# Reading a nanobody's interface with LolA

The nanobody covers a surface made mostly of loops, with some helix and strand residues, on LolA, an outer membrane lipoprotein carrier protein from Alphaproteobacteria. Every structure here is predicted, and every verdict on binding is computed from those models rather than measured.

Target sequence: MLARERCSFKMRIFRTLSAPFRGMLAAGLISFLVPAQLAAQSADETKLIARAEQAITDLITLKAKFIQVSSDGSLGEGRVYFRRPHQLRLDYENPATLSIVTSSVWVYVDDKIDKFVQALPVSETPFVPLLSETVSFRSQDVKTSASFEDGIVSVRLDKDTGEGAGRLLLEFDANSWQLRRWVITDALGITTTVTLQNPVYGEKLANRLFKVPSYQN

Starting nanobody: QVQLVESGGGLVQAGGSLRLSCAASGFTFSKAVVHWYRQAPGKEREWVAAINTGTGTTHYADSVKGRFTISRDNAKNTVYLQMNSLKPEDTAVYYCNVEVYSAYGPNKDYWGQGTQVTVSA

Modelled complex:
């Protein structure tokens, strides 16, 4: 019962991290009727996407609290540490059940309850655009769009083909260009929203935060 | 050999200005993050500012925003801290820290010897 619920939560985190993006096909079939509108939208989107890429490139370090809410009612909270490039740490707290640590190649998922570490290739996760030394939100199998509303810039990455499609949404404050939130949508349509709280930028982060724990077995 | 040489410290009246320098050698300067830290007597070392030498991106502690400016000159492998509107609370030893990204292990981390800044009332 309780083990099933913890296992389900862990499996959703694994699925979200390892699930491929789901792409959206065949949009814009009526676009030839409004060519100026389409061109203006494309130019505005290109500028927003490039600026968002720069905002991630401009991160030196980030540490923050986070709140996580999934559309299935699951909740999580903890701390995030990001040291560009490649090094992200998420510590889930209250209770301390899980940590996620990345390197240039691997995402390590530390299950503190079952006391083992699972590794996933970074290339199979939604975090690649945030982690790479050269930030690019554009790739051959990813459709990227951007919008601005009510002081928030949203950048959306959709994988439209291949095994297990999905969606990543990044939200930036339009004035500061700080990353505020991300939303991952898995192949089943379950969304996971991570909202950053009290972010601190630029402070040096210790190497030990990005060390993968090992269990002495 | 990595070398860091801080300079530009001294005594200044409140409201005055100083510019600190951190001259660095022995590594690829354009792939580094440079921090300024400070330590007042009896206190823990406090982060002040950071710059990515490759991109020029800067960040500041809230206590110094609007008064201090970090900058770089990559041709001289040097980072500067322009300190304006100085307050007695800014009195400290100021340290340069250079962090070099490493793809195959922990980031490499180097500290200077520090330079004294004293702000009189």
């Amino acid at each position: 019962m309780l083990a099933r619920e913890r296992c389900s939560f862990k499996m959703r985190i694994f699925r979200t991290l390892s699930a491929p993006f789901r792409g959206m096909l065949a949009a814009g079939l009526i676009s030839f009727l409004v060519p100026a509108q389409l061109a203006a939208q494309s130019a505005d989107e290109t500028k927003l996407i490039a600026r968002a890429e720069q905002a991630i490139t401009d991160l030196i370090t980030l540490k923050a609290k986070f709140i996580q809410v999934s559309s299935d009612g699951s909740l999580g909270e903890g701390r995030v540490y990001f040291r560009r490039p490649h090094q992200l740490r998420l510590d889930y707290e209250n209770p301390a059940t899980l940590s996620i640590v990345t390197s240039s190649v691997w995402v390590y998922v530390d299950d503190k309850i079952d006391k083992f570490v699972q590794a996933l290739p970074v290339s199979e996760t939604p975090f690649v655009p945030l982690l790479s030394e050269t930030v690019s939100f554009r790739s051959q199998d990813v459709k990227t769009s951007a919008s601005f509303e009510d002081g928030i810039v949203s950048v959306r990455l959709d994988k439209d083909t291949g095994e297990g499609a999905g969606r990543l949404l990044l939200e930036f404050d339009a004035n500061s260009w700080q990353l505020r939130r991300w939303v991952i949508t898995d192949a089943l349509g379950i969304t996971t929203t991570v909202t950053l709280q009290n972010p601190v930028y630029g402070e040096k982060l210790a190497n030990r935060l990005f060390k993968v724990p090992s269990y002495q077995n | 050999q990595v070398q860091l040489v801080e300079s530009g410290g001294g005594l200044v009246q409140a409201g005055g200005s100083l510019r600190l320098s951190c001259a660095a050698s022995g590594f690829t300067f354009s792939k580094a993050v440079v921090h300024w830290y400070r330590q007042a007597p009896g206190k823990e070392r406090e982060w002040v500012a950071a710059i990515n030498t490759g991109t020029g991106t800067t960040h500041y502690a809230d206590s110094v925003k609007g008064r201090f400016t970090i900058s770089r000159d990559n041709a001289k492998n040097t980072v500067y801290l322009q300190m304006n509107s100085l307050k007695p609370e800014d009195t400290a030893v100021y340290y340069c820290n250079v962090e070099v990204y490493s793809a195959y292990g922990p980031n490499k981390d180097y500290w200077g010897q520090g330079t004294q800044v004293t702000v009189s009332a």

Numbering runs sequentially along each chain and follows no antibody scheme. Each candidate is made from, and compared with, the parent sequence, meaning the best design so far.

## 1. H35D

Q: What happens when aspartate replaces the binder's CDR1 histidine?

A: H35D scores far below the parent sequence. The histidine rests against target K204 and hydrogen-bonds to the backbone of target G202, whereas the candidate has no reliable docked position. Aspartate may be too small to replace the ring, despite the nearby positive charge.

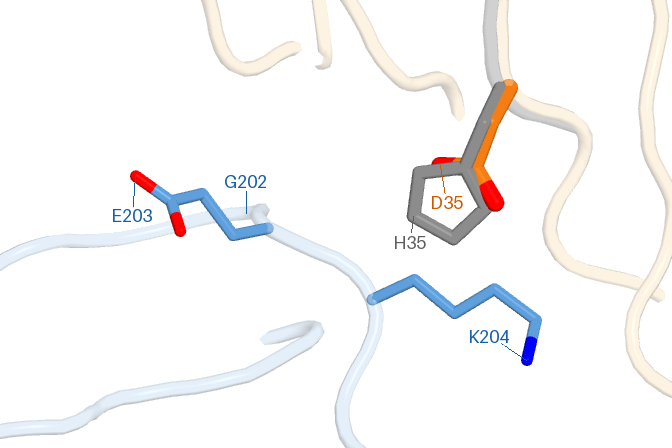
H35D is overlaid on the parent pose near target G202, E203 and K204, with the old side chain gray, the new one orange and target residues blue. Only one of the repeated predictions is pictured each time, with dashes for its possible hydrogen bonds; the text follows the consensus of the predictions, so the two can differ.

## 2. V33W and D109Q

Q: How do V33W in CDR1 and D109Q in CDR3 fare together?

A: The pair underperforms badly in silico. In the parent sequence, V33 touches target I60 and D109 forms a salt bridge with target K204. The candidate cannot be placed confidently. Added bulk, lost charge or both could be responsible.

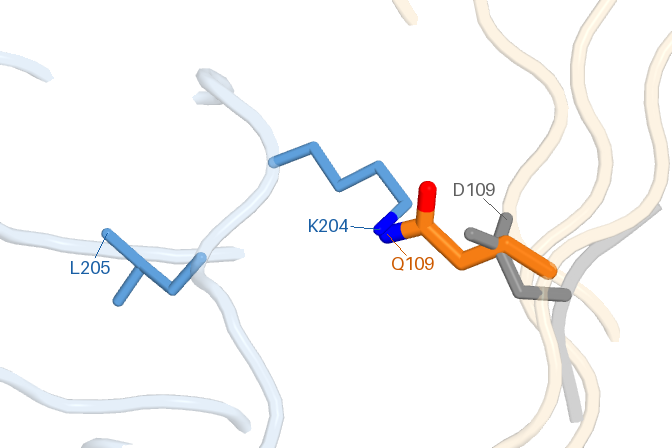
D109Q is overlaid on the parent pose beside target K204 and L205.

## 3. Y101I

Q: What follows from exchanging this CDR3 tyrosine for isoleucine?

A: Predicted affinity is lower with Y101I. Tyrosine contacts target P85 and H86, while isoleucine keeps only P85. The backbone of binder A103 also gains a hydrogen bond to target S104, so the contacts give no clear explanation.

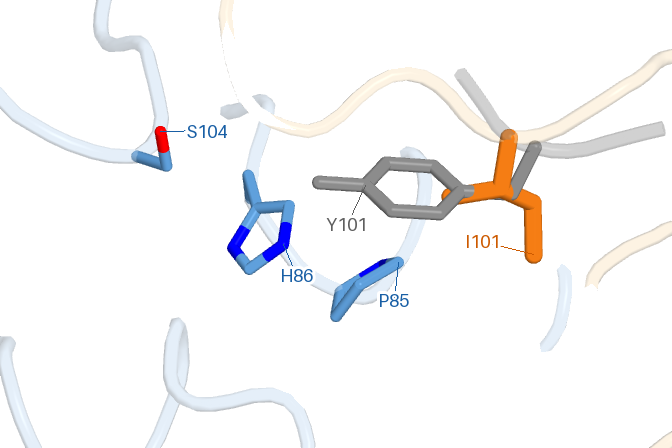
Y101I is shown with target P85, H86 and S104.

## 4. D109N

Q: How does neutral asparagine compare with aspartate at binder position 109?

A: D109N scores about level with the parent sequence and is not kept. A hydrogen bond replaces the salt bridge to target K204, and the packing remains. The charge seems dispensable when a similarly sized polar group meets the lysine.

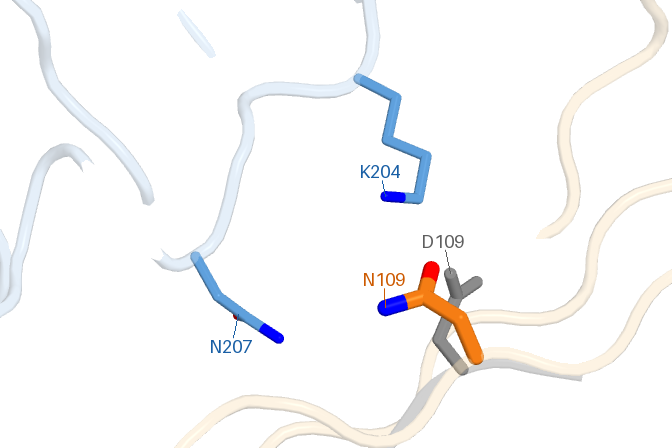
D109N appears beside target K204 and N207.

## 5. Y101P

Q: What does proline do at position 101 of CDR3?

A: Y101P is predicted to bind better and enters the parent sequence. Like isoleucine, proline keeps target P85 and loses H86, so these contacts cannot explain the difference. Its restricted backbone may favor a suitable loop shape.

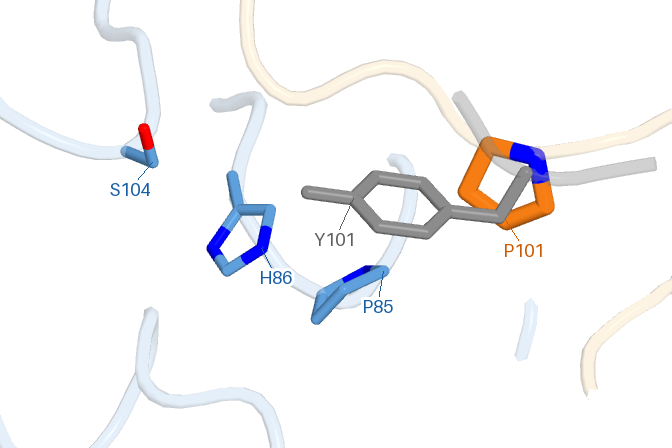
Y101P is drawn with target P85, H86 and S104.

## 6. E99D

Q: What is the effect of shortening this CDR3 acid by one carbon?

A: Predicted affinity is much lower with E99D. Glutamate forms a salt bridge with target R83 and lies against target K204, but aspartate only grazes R83. Since the charge is unchanged, reach probably matters.

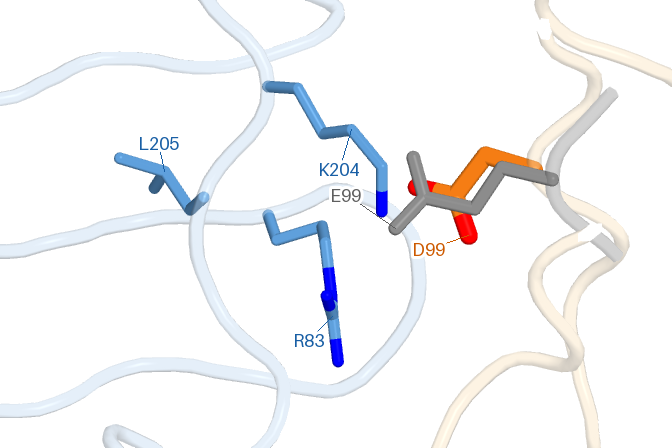
E99D is shown with target R83, K204 and L205.

## 7. T57S

Q: How does serine compare with threonine at binder position 57, in CDR2?

A: T57S outperforms the parent sequence in silico and is carried forward. Both side chains have a hydroxyl, and both touch and hydrogen-bond to target D58. Elsewhere, binder P101 loses its contact with target P85. Nothing here accounts for the gain.

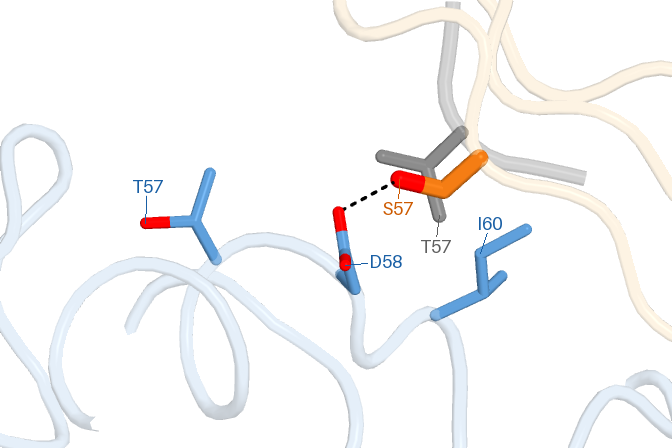
Binder T57S appears near the target's T57, D58 and I60.

## 8. H35Y

Q: What comes of placing tyrosine at position 35 in CDR1?

A: H35Y scores above the parent sequence and is retained. The histidine at this stage packs only against target K204, while tyrosine also reaches E203. Contacts around K204 change too: binder Y37 gains a hydrogen bond to its backbone, binder N97 hydrogen-bonds to it, and binder E99 trades packing for a salt bridge. The larger ring may help seat the lysine among these polar partners.

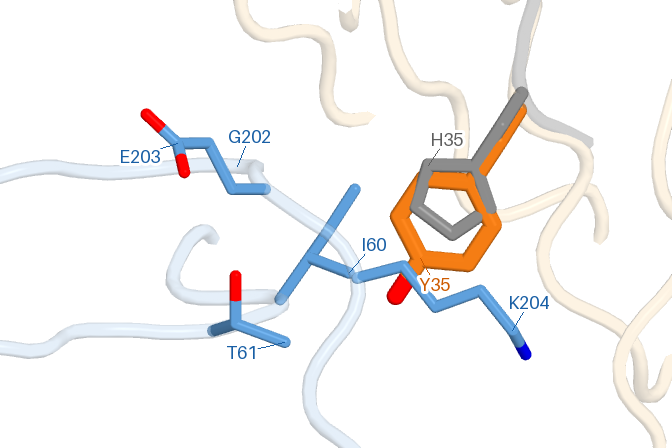
H35Y is drawn with target I60, T61 and G202 to K204.

## 9. E99S

Q: How does a small hydroxyl side chain fare at binder position 99?

A: E99S is predicted to bind far worse. Glutamate bridges target R83 and K204, while serine makes no lasting contact. Binder Y37 and N97 also lose their hydrogen bonds to K204, and binder W111 its packing there, suggesting that glutamate supports the whole cluster.

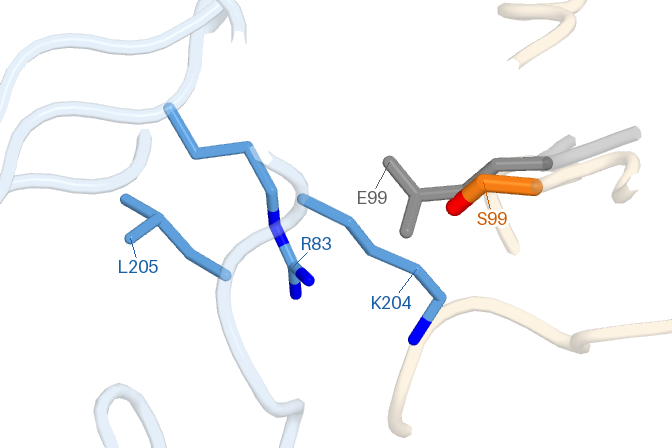
E99S appears with target R83, K204 and L205.

## 10. P106H

Q: What happens when histidine replaces this CDR3 proline?

A: P106H leaves predicted affinity about unchanged, and proline stays. Both residues rest against target N207. Histidine adds a hydrogen bond to it, perhaps worth little more than the bonds to water it would replace.

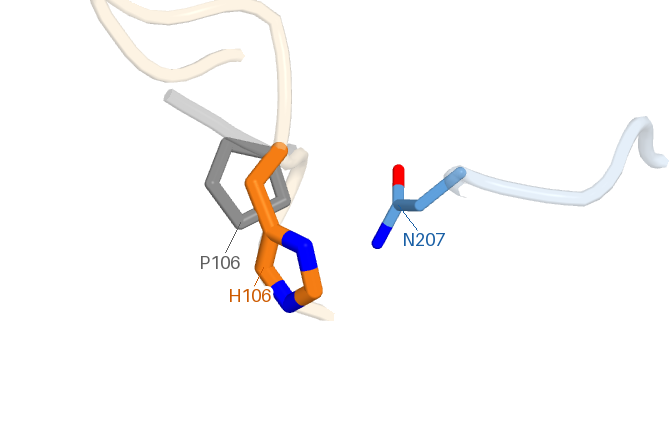
P106H is shown beside target N207.

## 11. A103Q

Q: What does a longer, polar side chain do at position 103 of CDR3?

A: A103Q roughly ties with the parent sequence in silico and is not adopted. Alanine and glutamine both merely brush target S104, so the extra length finds no new partner.

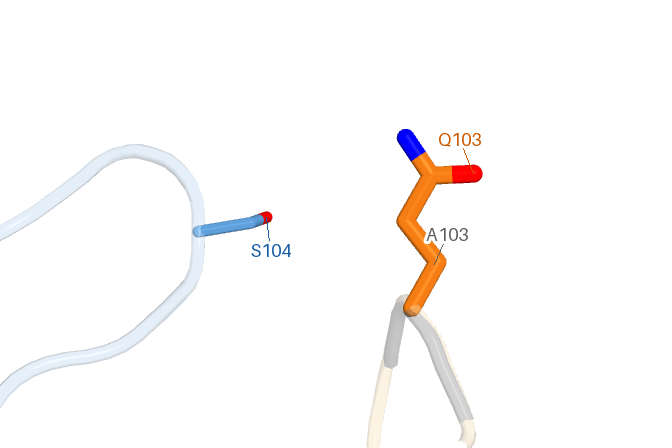
A103Q is drawn next to target S104.

## 12. Y35S

Q: How does serine compare with tyrosine at binder position 35?

A: Y35S scores far below the parent sequence. Tyrosine lies along target E203 and K204, and with serine the model finds no convincing arrangement. Together with H35D, this suggests that the position needs a ring's packing surface.

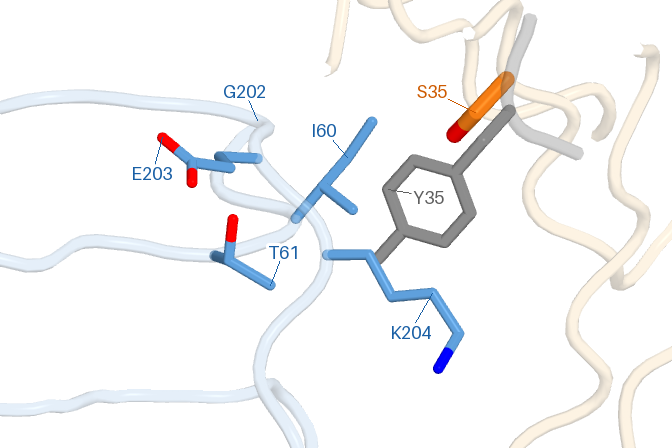
Y35S appears with target I60, T61 and G202 to K204.

## 13. N52L and A103I

Q: What results from two hydrophobic mutations, N52L in CDR2 and A103I in CDR3?

A: Predicted affinity is far lower for the pair. Leucine contacts target I60 as asparagine does, while isoleucine only skims target H86, S104 and E133. Binder Y37 and W47 lose hydrogen bonds to the backbones of target K204 and G202, respectively, and binder S57 shifts its bond from the side chain of target D58 to its backbone. The binder may sit differently, but neither mutation can be singled out.

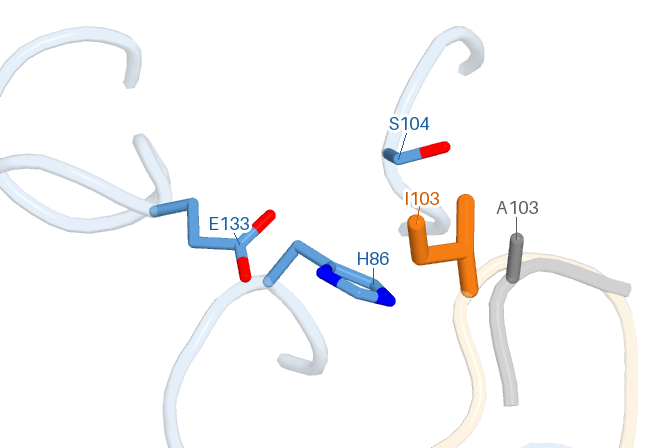
A103I is shown with target H86, S104 and E133.

## 14. E99Q

Q: What follows when an amide replaces the acid at binder position 99?

A: E99Q underperforms by a wide margin in silico. Glutamine has the length of glutamate but cannot form its salt bridges with target R83 and K204, and no dependable pose emerges. Alongside E99D and E99S, this implies that both charge and reach matter.

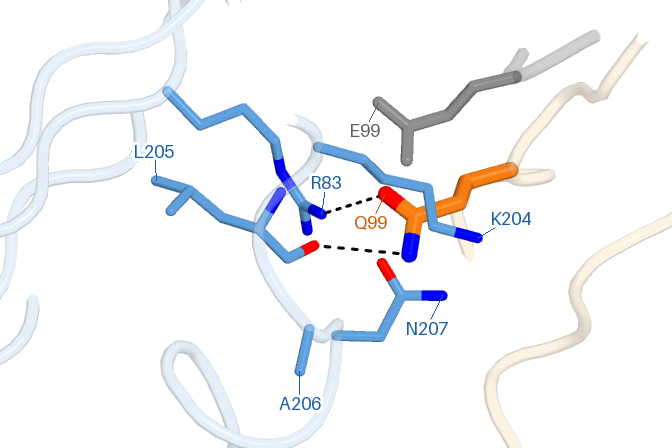
E99Q is drawn with target R83 and K204 to N207.

## 15. I51M and Y104E

Q: How do I51M in CDR2 and Y104E in CDR3 fare together?

A: This candidate is predicted to bind better, and both mutations join the parent sequence. Binder position 51 hardly meets target I60 before or after. Binder Y104 has no stable partner, whereas E104, a good acceptor, hydrogen-bonds to target S103 and S104. These bonds are a plausible contributor, though neither mutation is tested alone.

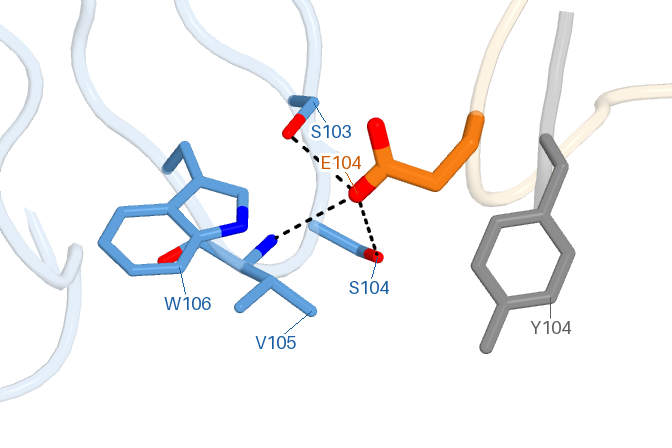
Y104E appears beside target S103, S104, V105 and W106.

## 16. N107D

Q: What is the effect of a negative charge at position 107 of CDR3?

A: N107D scores below the parent sequence. The residue keeps its packing against target R83 and its backbone hydrogen bond to target N207, and adds a salt bridge with R83. However, binder P101, touching target P85 again in the parent sequence, loses that contact. The new acid might shift the loop or compete with binder E99.

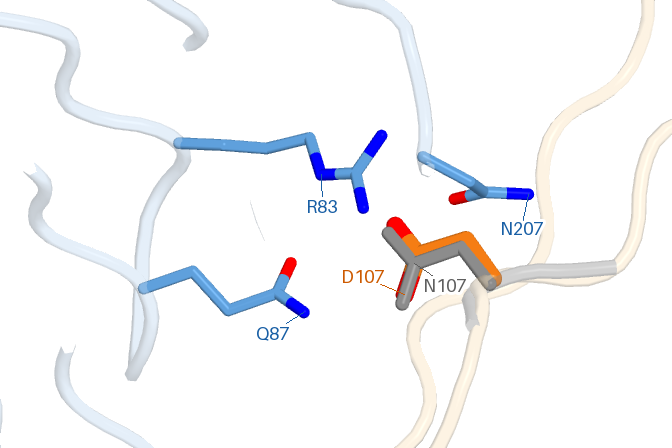
N107D is shown with target R83, Q87 and N207.

## 17. D109W

Q: What does tryptophan do at binder position 109?

A: D109W is predicted to bind much worse. Aspartate packs against target K204 and pairs with its charge, while the candidate has no trustworthy placement. Because neutral asparagine is tolerated, bulk is a likelier cause than lost charge.

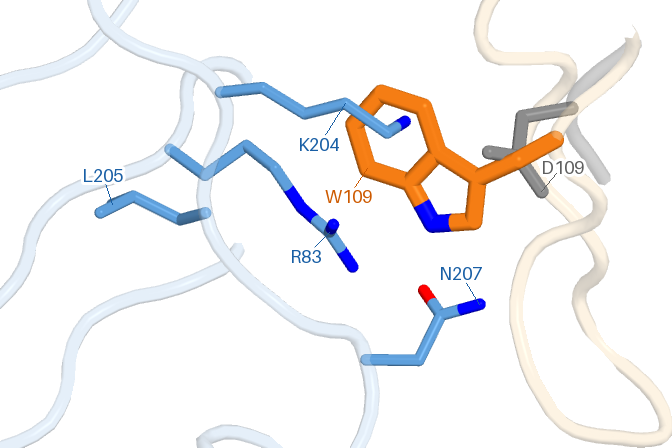
D109W is overlaid on the parent pose near target R83, K204, L205 and N207.

## The resulting design

The best design overall is candidate 15, which carries H35Y, I51M, T57S, Y101P and Y104E. It scores far above the starting nanobody, and its interface is predicted with confidence.

Final sequence: QVQLVESGGGLVQAGGSLRLSCAASGFTFSKAVVYWYRQAPGKEREWVAAMNTGTGSTHYADSVKGRFTISRDNAKNTVYLQMNSLKPEDTAVYYCNVEVPSAEGPNKDYWGQGTQVTVSA

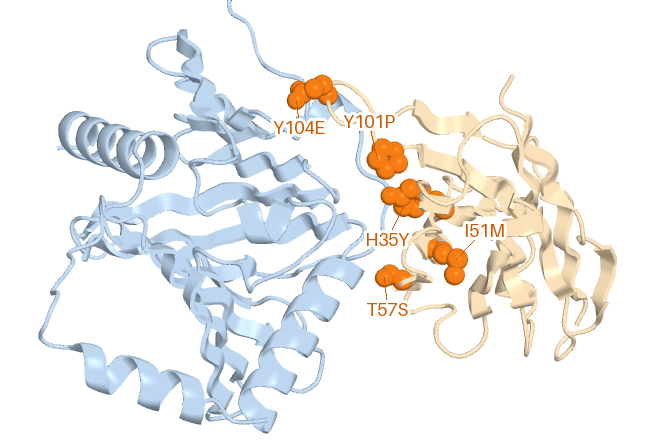
The whole final complex shows the target in pale blue and the binder in pale orange, with side chains that differ from the start as orange spheres.

## What this target wants from a binder

The predictions favor a binder that surrounds target K204 and engages R83. That means glutamate at binder position 99, an aromatic ring at 35, preferably tyrosine, and a compact aspartate or asparagine at 109. Binder Y37, N97 and W111 complete this cluster, while binder V33, W47, A50, N52 and H59 cover the patch around target I60 and G202.

Elsewhere on the binder, the models prefer serine at 57, proline at 101, and glutamate at 104 together with methionine at 51. They disfavor small residues at 35, a shorter or neutral side chain at 99, isoleucine at 101, aspartate at 107 and tryptophan at 109, as well as the pairs V33W with D109Q and N52L with A103I. An added hydrogen bond or salt bridge does not by itself ensure higher predicted affinity.